# Substitutions in a minibinder against an EfeO-type cupredoxin-like domain

The target was the EfeO-type cupredoxin-like domain-containing protein from *Erwinia typographi*.

Target sequence: MPITLTDSGFLPNELTAFAGKKLNIRMTNISSRVAELESYDMKFEKITPQGKTVSVFAGPLRPGKYRFFDDYSLSGYSGWLTVREE

Starting binder sequence: SVERRFRRIAGSARDMPELAEALDDRIQRLRREGGREGDREASAYKDLFKDYVQAVNREEAAQ

Co-folded model of the target and the binder:
Amino acid sequence: MPITLTDSGFLPNELTAFAGKKLNIRMTNISSRVAELESYDMKFEKITPQGKTVSVFAGPLRPGKYRFFDDYSLSGYSGWLTVREE
Amino acid sequence: SVERRFRRIAGSARDMPELAEALDDRIQRLRREGGREGDREASAYKDLFKDYVQAVNREEAAQ
């Protein structure tokens, strides 16, 4: 599941997935700054240099809504993963 | 100490992306393998690097 971090936030900032399998979220940081991809709900944190692509893993997850964010952003850029039953 | 080890890692890194990658690797290992003490050290590295990055970002934004 690819996402891009820009100077204006995550693109896309809303994702969907099905429950019960491990997910790989790949973020490419095209912003001008070092960022930290973090989620308390999905239990990852990953420092992401500008210009780099990183991967984090989540799950398997139950149906629900799970937040991720850039911990270094001053405006609090966030995104959401909605997990549904198949 | 964590601060002294942070300075050593920062001094050996060639640029910010290299430093970020090195610190991320150490933080991930400490969280995974270090128990409660590892979590405390990982959080300390994270705080030190966040302060460092914010200082660099302030210098770049000062116009």

All structures and effects on binding described here were predicted by computation, not measured in a laboratory.

## P17T

The first variant replaced P17, in the binder's second helix, which only grazed target P49. The modelled interface improved greatly, and the variant became the current lead. T17 packed against P49, although binder V53 lost its contact with target V34. Threonine may have allowed a closer fit to the target's loop than the rigid proline did.

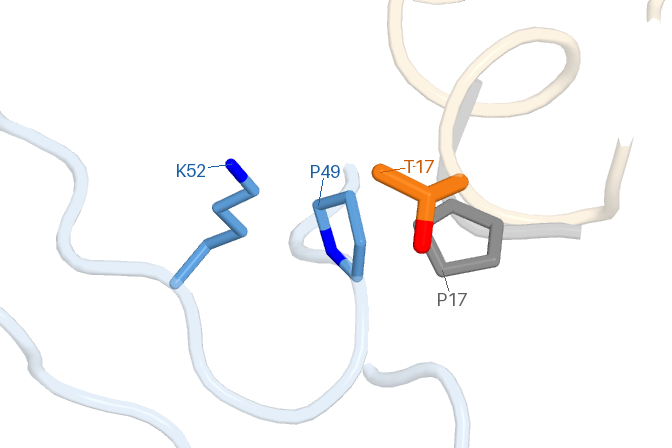
P17T is shown with target P49 and K52, with the old side chain gray, the new one orange and target residues blue. Only one of the repeated predictions is pictured each time, with dashes for its possible hydrogen bonds; a bond that most other predictions lack is treated as absent in the text.

## D24S and R31H

Two second-helix residues changed together. Binder D24 had packed against target K46 and I47, formed a salt bridge with that lysine and hydrogen-bonded to the I47 backbone, while binder R31 had paired with target E45. The variant underperformed badly in silico and could not be placed reliably on the target. Losing the complementary charges was a plausible cause, though neither substitution could be blamed separately.

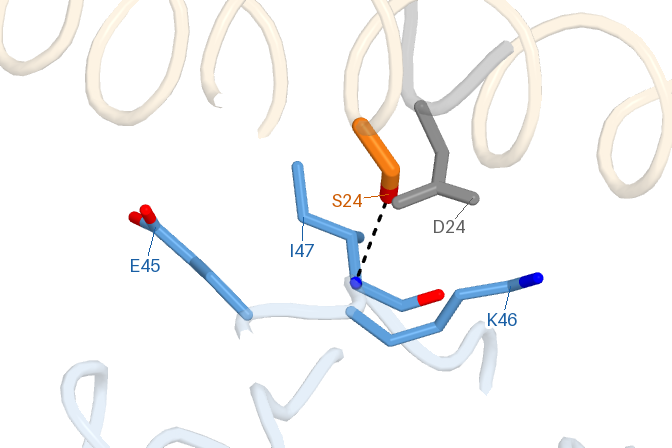
D24S is shown beside target E45, K46 and I47.

## I27P

Binder I27, also in the second helix, made only marginal contact with target E45 and I47. With proline there, the modelled interface deteriorated sharply, and no dependable binding mode emerged. Proline lacks a backbone amide hydrogen and probably distorted the helix carrying D24 and R31.

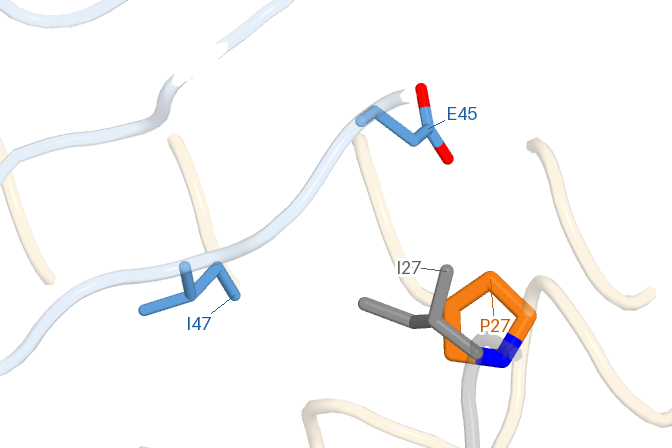
I27P is shown with target E45 and I47.

## N57D

Binder N57, in the third helix, had lain against target R33 in the starting design but had no persistent contact in the current lead. The aspartate variant outperformed that lead in silico and replaced it. D57 formed a salt bridge with R33, suggesting that a negative charge suited this loop better than a neutral amide.

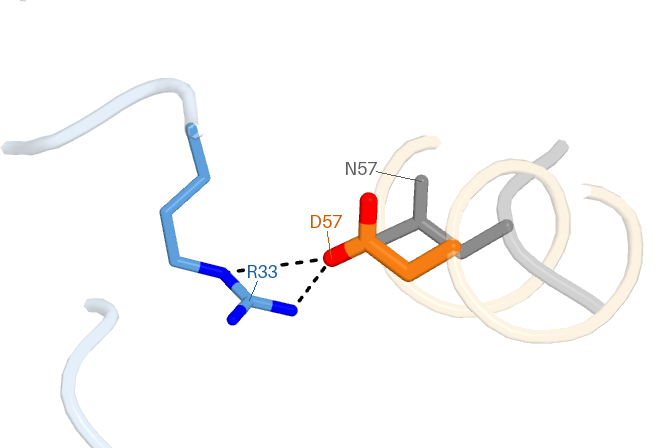
N57D is shown next to target R33.

## I9L and K50R

Binder I9, in the first helix, had no lasting contact with the target. Binder K50, in the third, formed a salt bridge with target D71, hydrogen-bonded to its backbone and packed against target Y72. Together, the substitutions were expected to hurt binding severely. L9 stayed clear of the target, while R50 kept the salt bridge but lost both the backbone bond and the packing. This pointed to position 50, although the pair alone could not establish it.

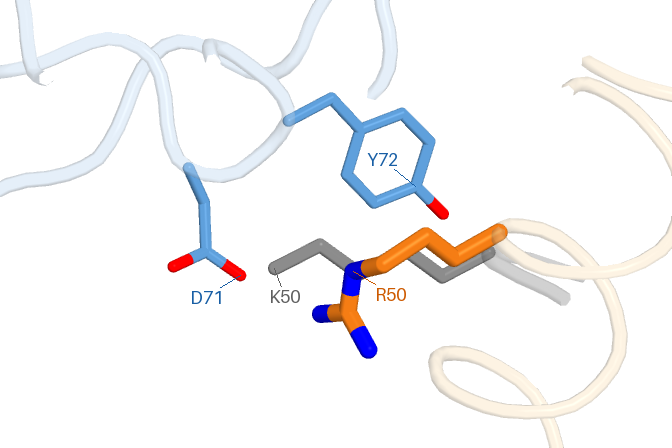
K50R is shown with target D71 and Y72.

## K46R and D57E

This variant lengthened two charged side chains on the third helix: binder K46, which formed salt bridges with target E36, E38 and E45, and binder D57, which paired with target R33. It underperformed the current lead in silico. Yet R46 kept those salt bridges, added another with target D71 and packed on E36, and E57 still reached R33. The contacts did not explain the decline.

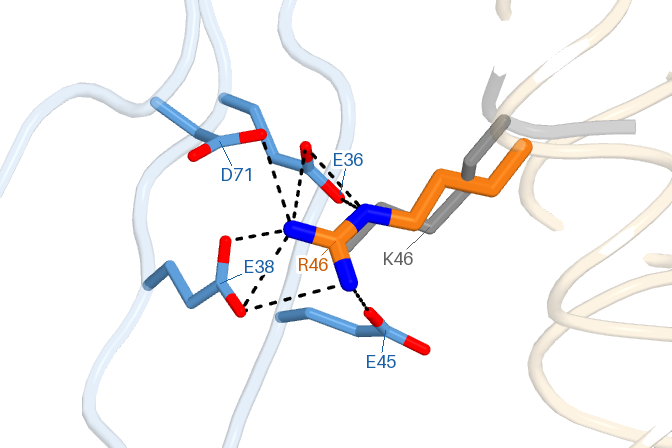
K46R is shown among target E36, E38, E45 and D71.

## T17F and E21L

Binder T17 and E21, a turn apart on the second helix, both rested against target P49. Replacing them with phenylalanine and leucine made the modelled interface deteriorate markedly, leaving the binder's placement uncertain. The aromatic ring may have crowded the loop, or the loss of polar groups may have mattered; the two substitutions were not separated.

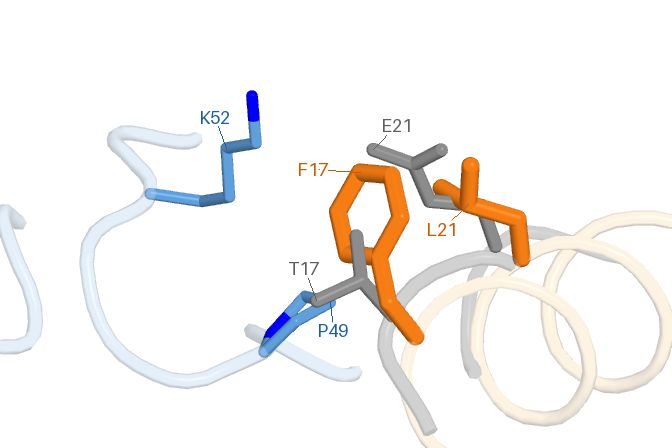
T17F and E21L are shown near target P49 and K52.

## K50R

Arginine was next introduced alone at binder K50, which engaged the side chain and backbone of target D71 and lay against target Y72. The variant underperformed heavily in silico. R50 retained the salt bridge and the Y72 packing but lost the backbone hydrogen bond, and binder V53 lost contact with Y72. K50R was therefore sufficient for a large predicted loss without I9L. Lysine's compact amino group apparently fitted this loop in a way that the broad guanidinium group could not.

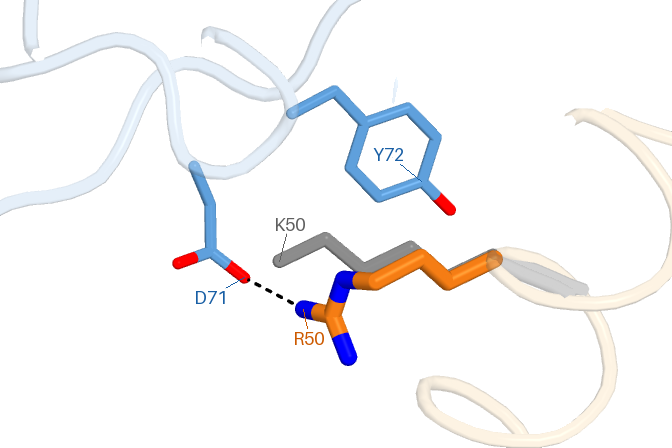
The single substitution K50R is shown with target D71 and Y72.

## F49H and E60R

Binder F49, in the third helix, packed against target V34, I47 and Y72, whereas E60, further along that helix, had no stable partner on the target. The modelled interface improved with this pair, and both substitutions passed into the current lead. H49 gave up V34 but kept the I47 and Y72 packing and gained a hydrogen bond to Y72. A polar ring may have suited the tyrosine better, although R60, despite making no steady contact, could have contributed through overall charge or helix stability.

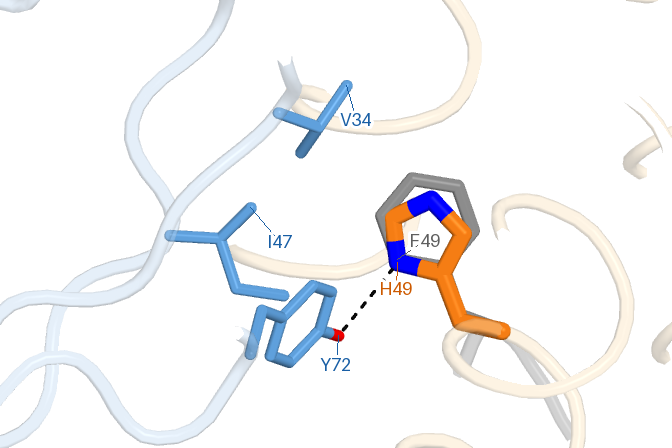
F49H is shown with target V34, I47 and Y72.

## E21Q and R31P

By this point, binder E21 only brushed target P49 and K52, while binder R31 still paired with target E45. Substituting glutamine and proline was expected to hurt binding greatly, and the prediction gave no trustworthy arrangement of the complex. Proline removed the charge needed for the salt bridge and probably disturbed the second helix, but an effect of E21Q could not be excluded.

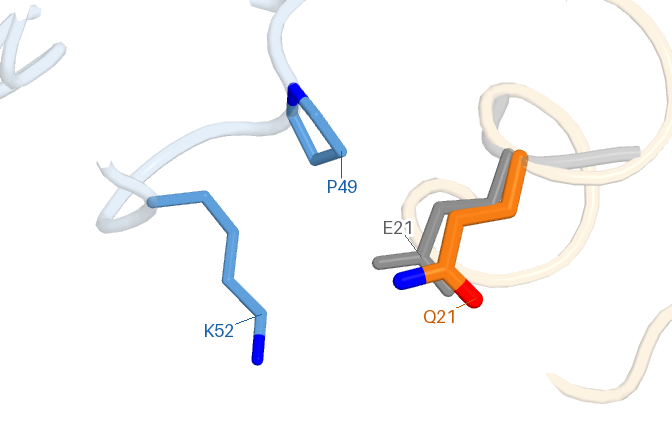
E21Q is shown near target P49 and K52, with the variant laid onto the earlier design's pose.

## A20I and R31S

These substitutions enlarged binder A20, which sat against target P49, and shortened binder R31, the partner of target E45. The modelled interface deteriorated severely, with no well-defined docking position. A branched isoleucine may have been too bulky for the space alanine occupied, and serine could not supply arginine's charge. Either could have accounted for the result.

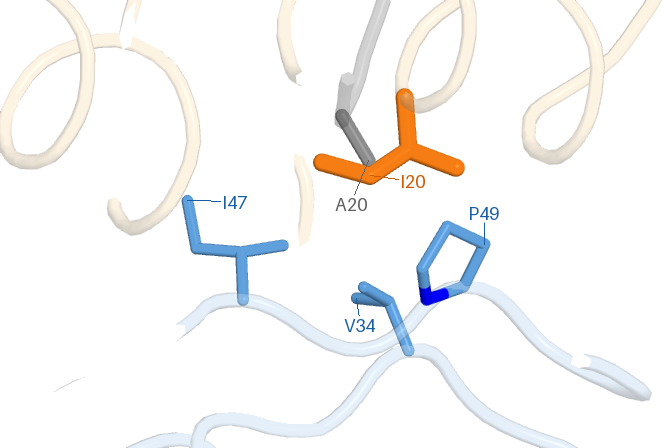
A20I is shown with target V34, I47 and P49.

## K50S

Binder K50, which packed against target D71 and Y72 and held D71 by a salt bridge and a backbone hydrogen bond, was changed to serine. This variant fell far below the current lead, underperforming in silico with no reliable placement on the target. Serine offered neither charge nor reach. Taken with K50R, this suggested that the site required lysine's shape as well as its charge.

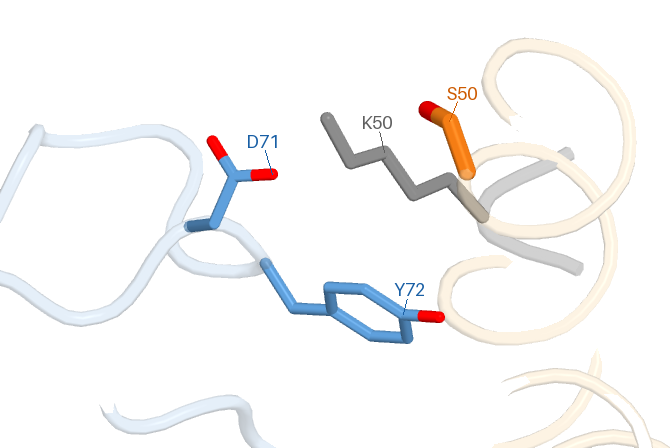
K50S is shown with target D71 and Y72, with the variant superimposed on the earlier design's pose.

## R31Y and K50V

Tyrosine replaced binder R31, which paired with target E45, and valine replaced binder K50, which engaged target D71 and Y72. The combination was expected to hurt binding substantially, and the binder's position could not be assigned with confidence. Neither new residue could form a salt bridge. Given the sensitivity of position 50, K50V might have been enough, so little could be inferred about R31Y.

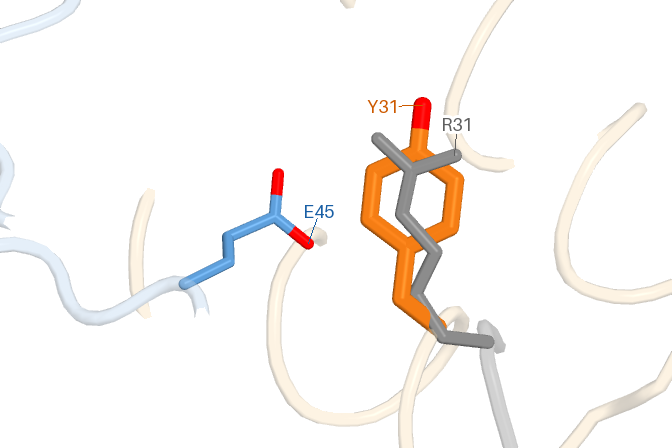
R31Y is shown beside target E45, with the variant laid onto the earlier design's pose.

## H49A

Alanine replaced binder H49, which packed against target I47 and Y72 and hydrogen-bonded to the latter. The variant underperformed in silico. A49 scarcely reached either residue, and binder K46 lost its salt bridges with target E36 and D71. The ring thus seemed both to fill space and to help position the neighbouring charged contacts.

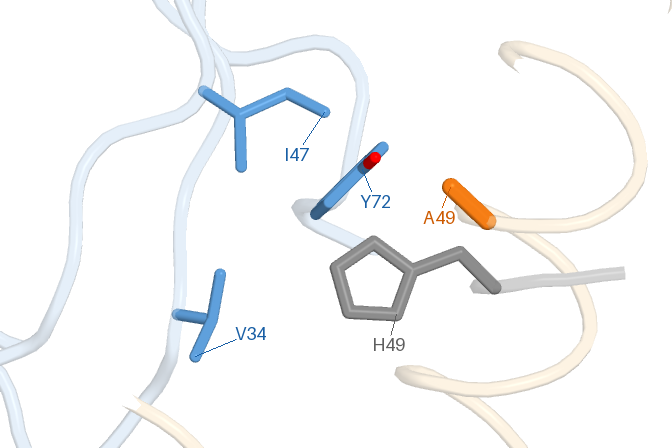
H49A is shown with target V34, I47 and Y72.

## D24N and H49K

Binder D24, which engaged target K46 and I47, became asparagine, and binder H49, which lay against target I47 and Y72, became lysine. The modelled interface deteriorated drastically, and no credible binding geometry was found. Asparagine kept aspartate's size but not its charge, while lysine put a flexible, charged chain in place of a ring. Both were plausible liabilities, and their effects could not be distinguished.

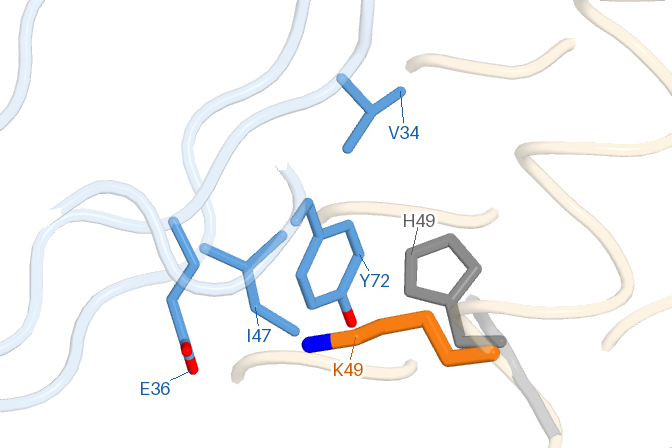
H49K is shown with target V34, E36, I47 and Y72, with the variant superimposed on the earlier design's pose.

## L23I and Q54H

Binder L23, in the second helix, lightly touched target I47, and binder Q54, in the third, packed against target L74. The variant carrying both substitutions outperformed the current lead in silico and took its place. I23 remained peripheral, whereas H54 kept the L74 packing and added a hydrogen bond to the backbone of target Y72. That bond was the likelier source of the gain, although Q54H was not tested alone.

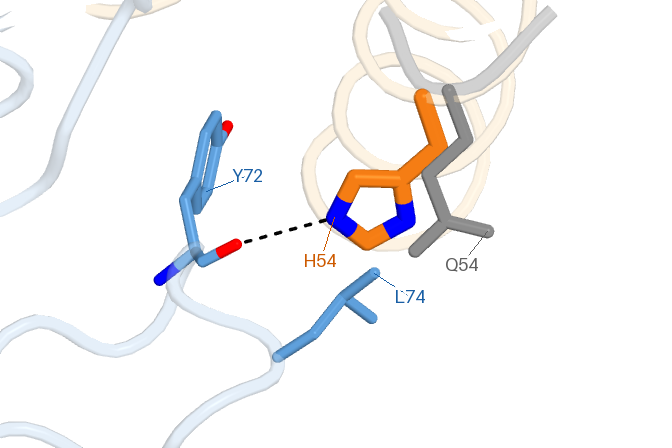
Q54H is shown with target Y72 and L74.

## G11R

Binder G11, in the first helix, made no sustained contact with the target. With arginine there, the modelled interface was essentially unchanged, and the current lead was retained. R11 found no partner either, consistent with a position away from the binding surface.

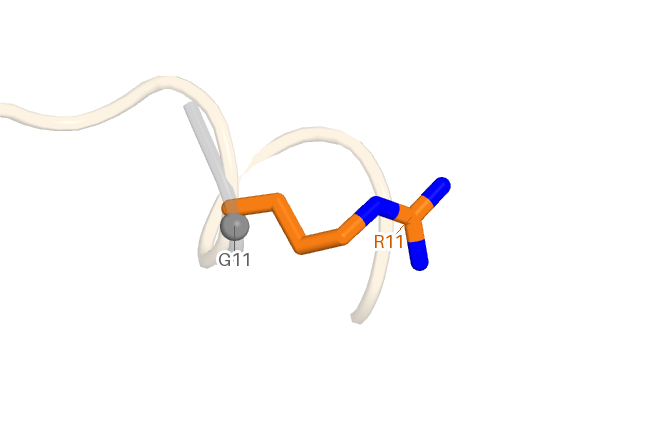
G11R is shown with no target residue close enough to be drawn.

## The resulting design and the target's preferences

The best design carried P17T, L23I, F49H, Q54H, N57D and E60R. It far outperformed the starting binder in silico, and its interface was predicted with confidence.

Final binder sequence: SVERRFRRIAGSARDMTELAEAIDDRIQRLRREGGREGDREASAYKDLHKDYVHAVDRERAAQ

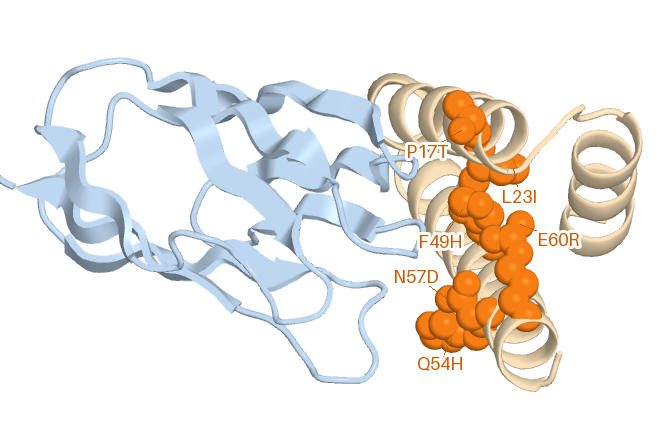
The whole final complex is shown with the target pale blue, the binder pale orange and side chains that differ from the start as orange spheres.

The predictions favored a binder whose second helix lay along the target's E45–I47 strand and adjoining loop. Modest side chains, binder T17 and A20, met target P49, while binder M16 covered target V34. Acidic D24 paired with target K46 and bonded to the I47 backbone, and binder Q28 and R31 engaged the backbone and charge of target E45, respectively. Every variant altering D24 or R31 fared much worse in silico, although each carried a second substitution.

On the binder's third helix, the clearest predicted requirement was lysine at position 50, against target D71 and Y72. The predictions also favored lysine at binder position 46, facing target E36, E38, E45 and D71, and aspartate at 57, facing target R33. Position 49 appeared to need a ring against target I47 and Y72, with histidine adding a hydrogen bond. Binder V53 packed on target V34, and histidine at 54 reached target L74 and the Y72 backbone.

The predictions argued against replacing binder K50, even with arginine, truncating H49, or placing proline in the body of the second helix. Less certainly, they disfavored bulky hydrophobic residues facing target P49, loss of charge at binder positions 24 and 31, and lengthening binder K46 and D57 together.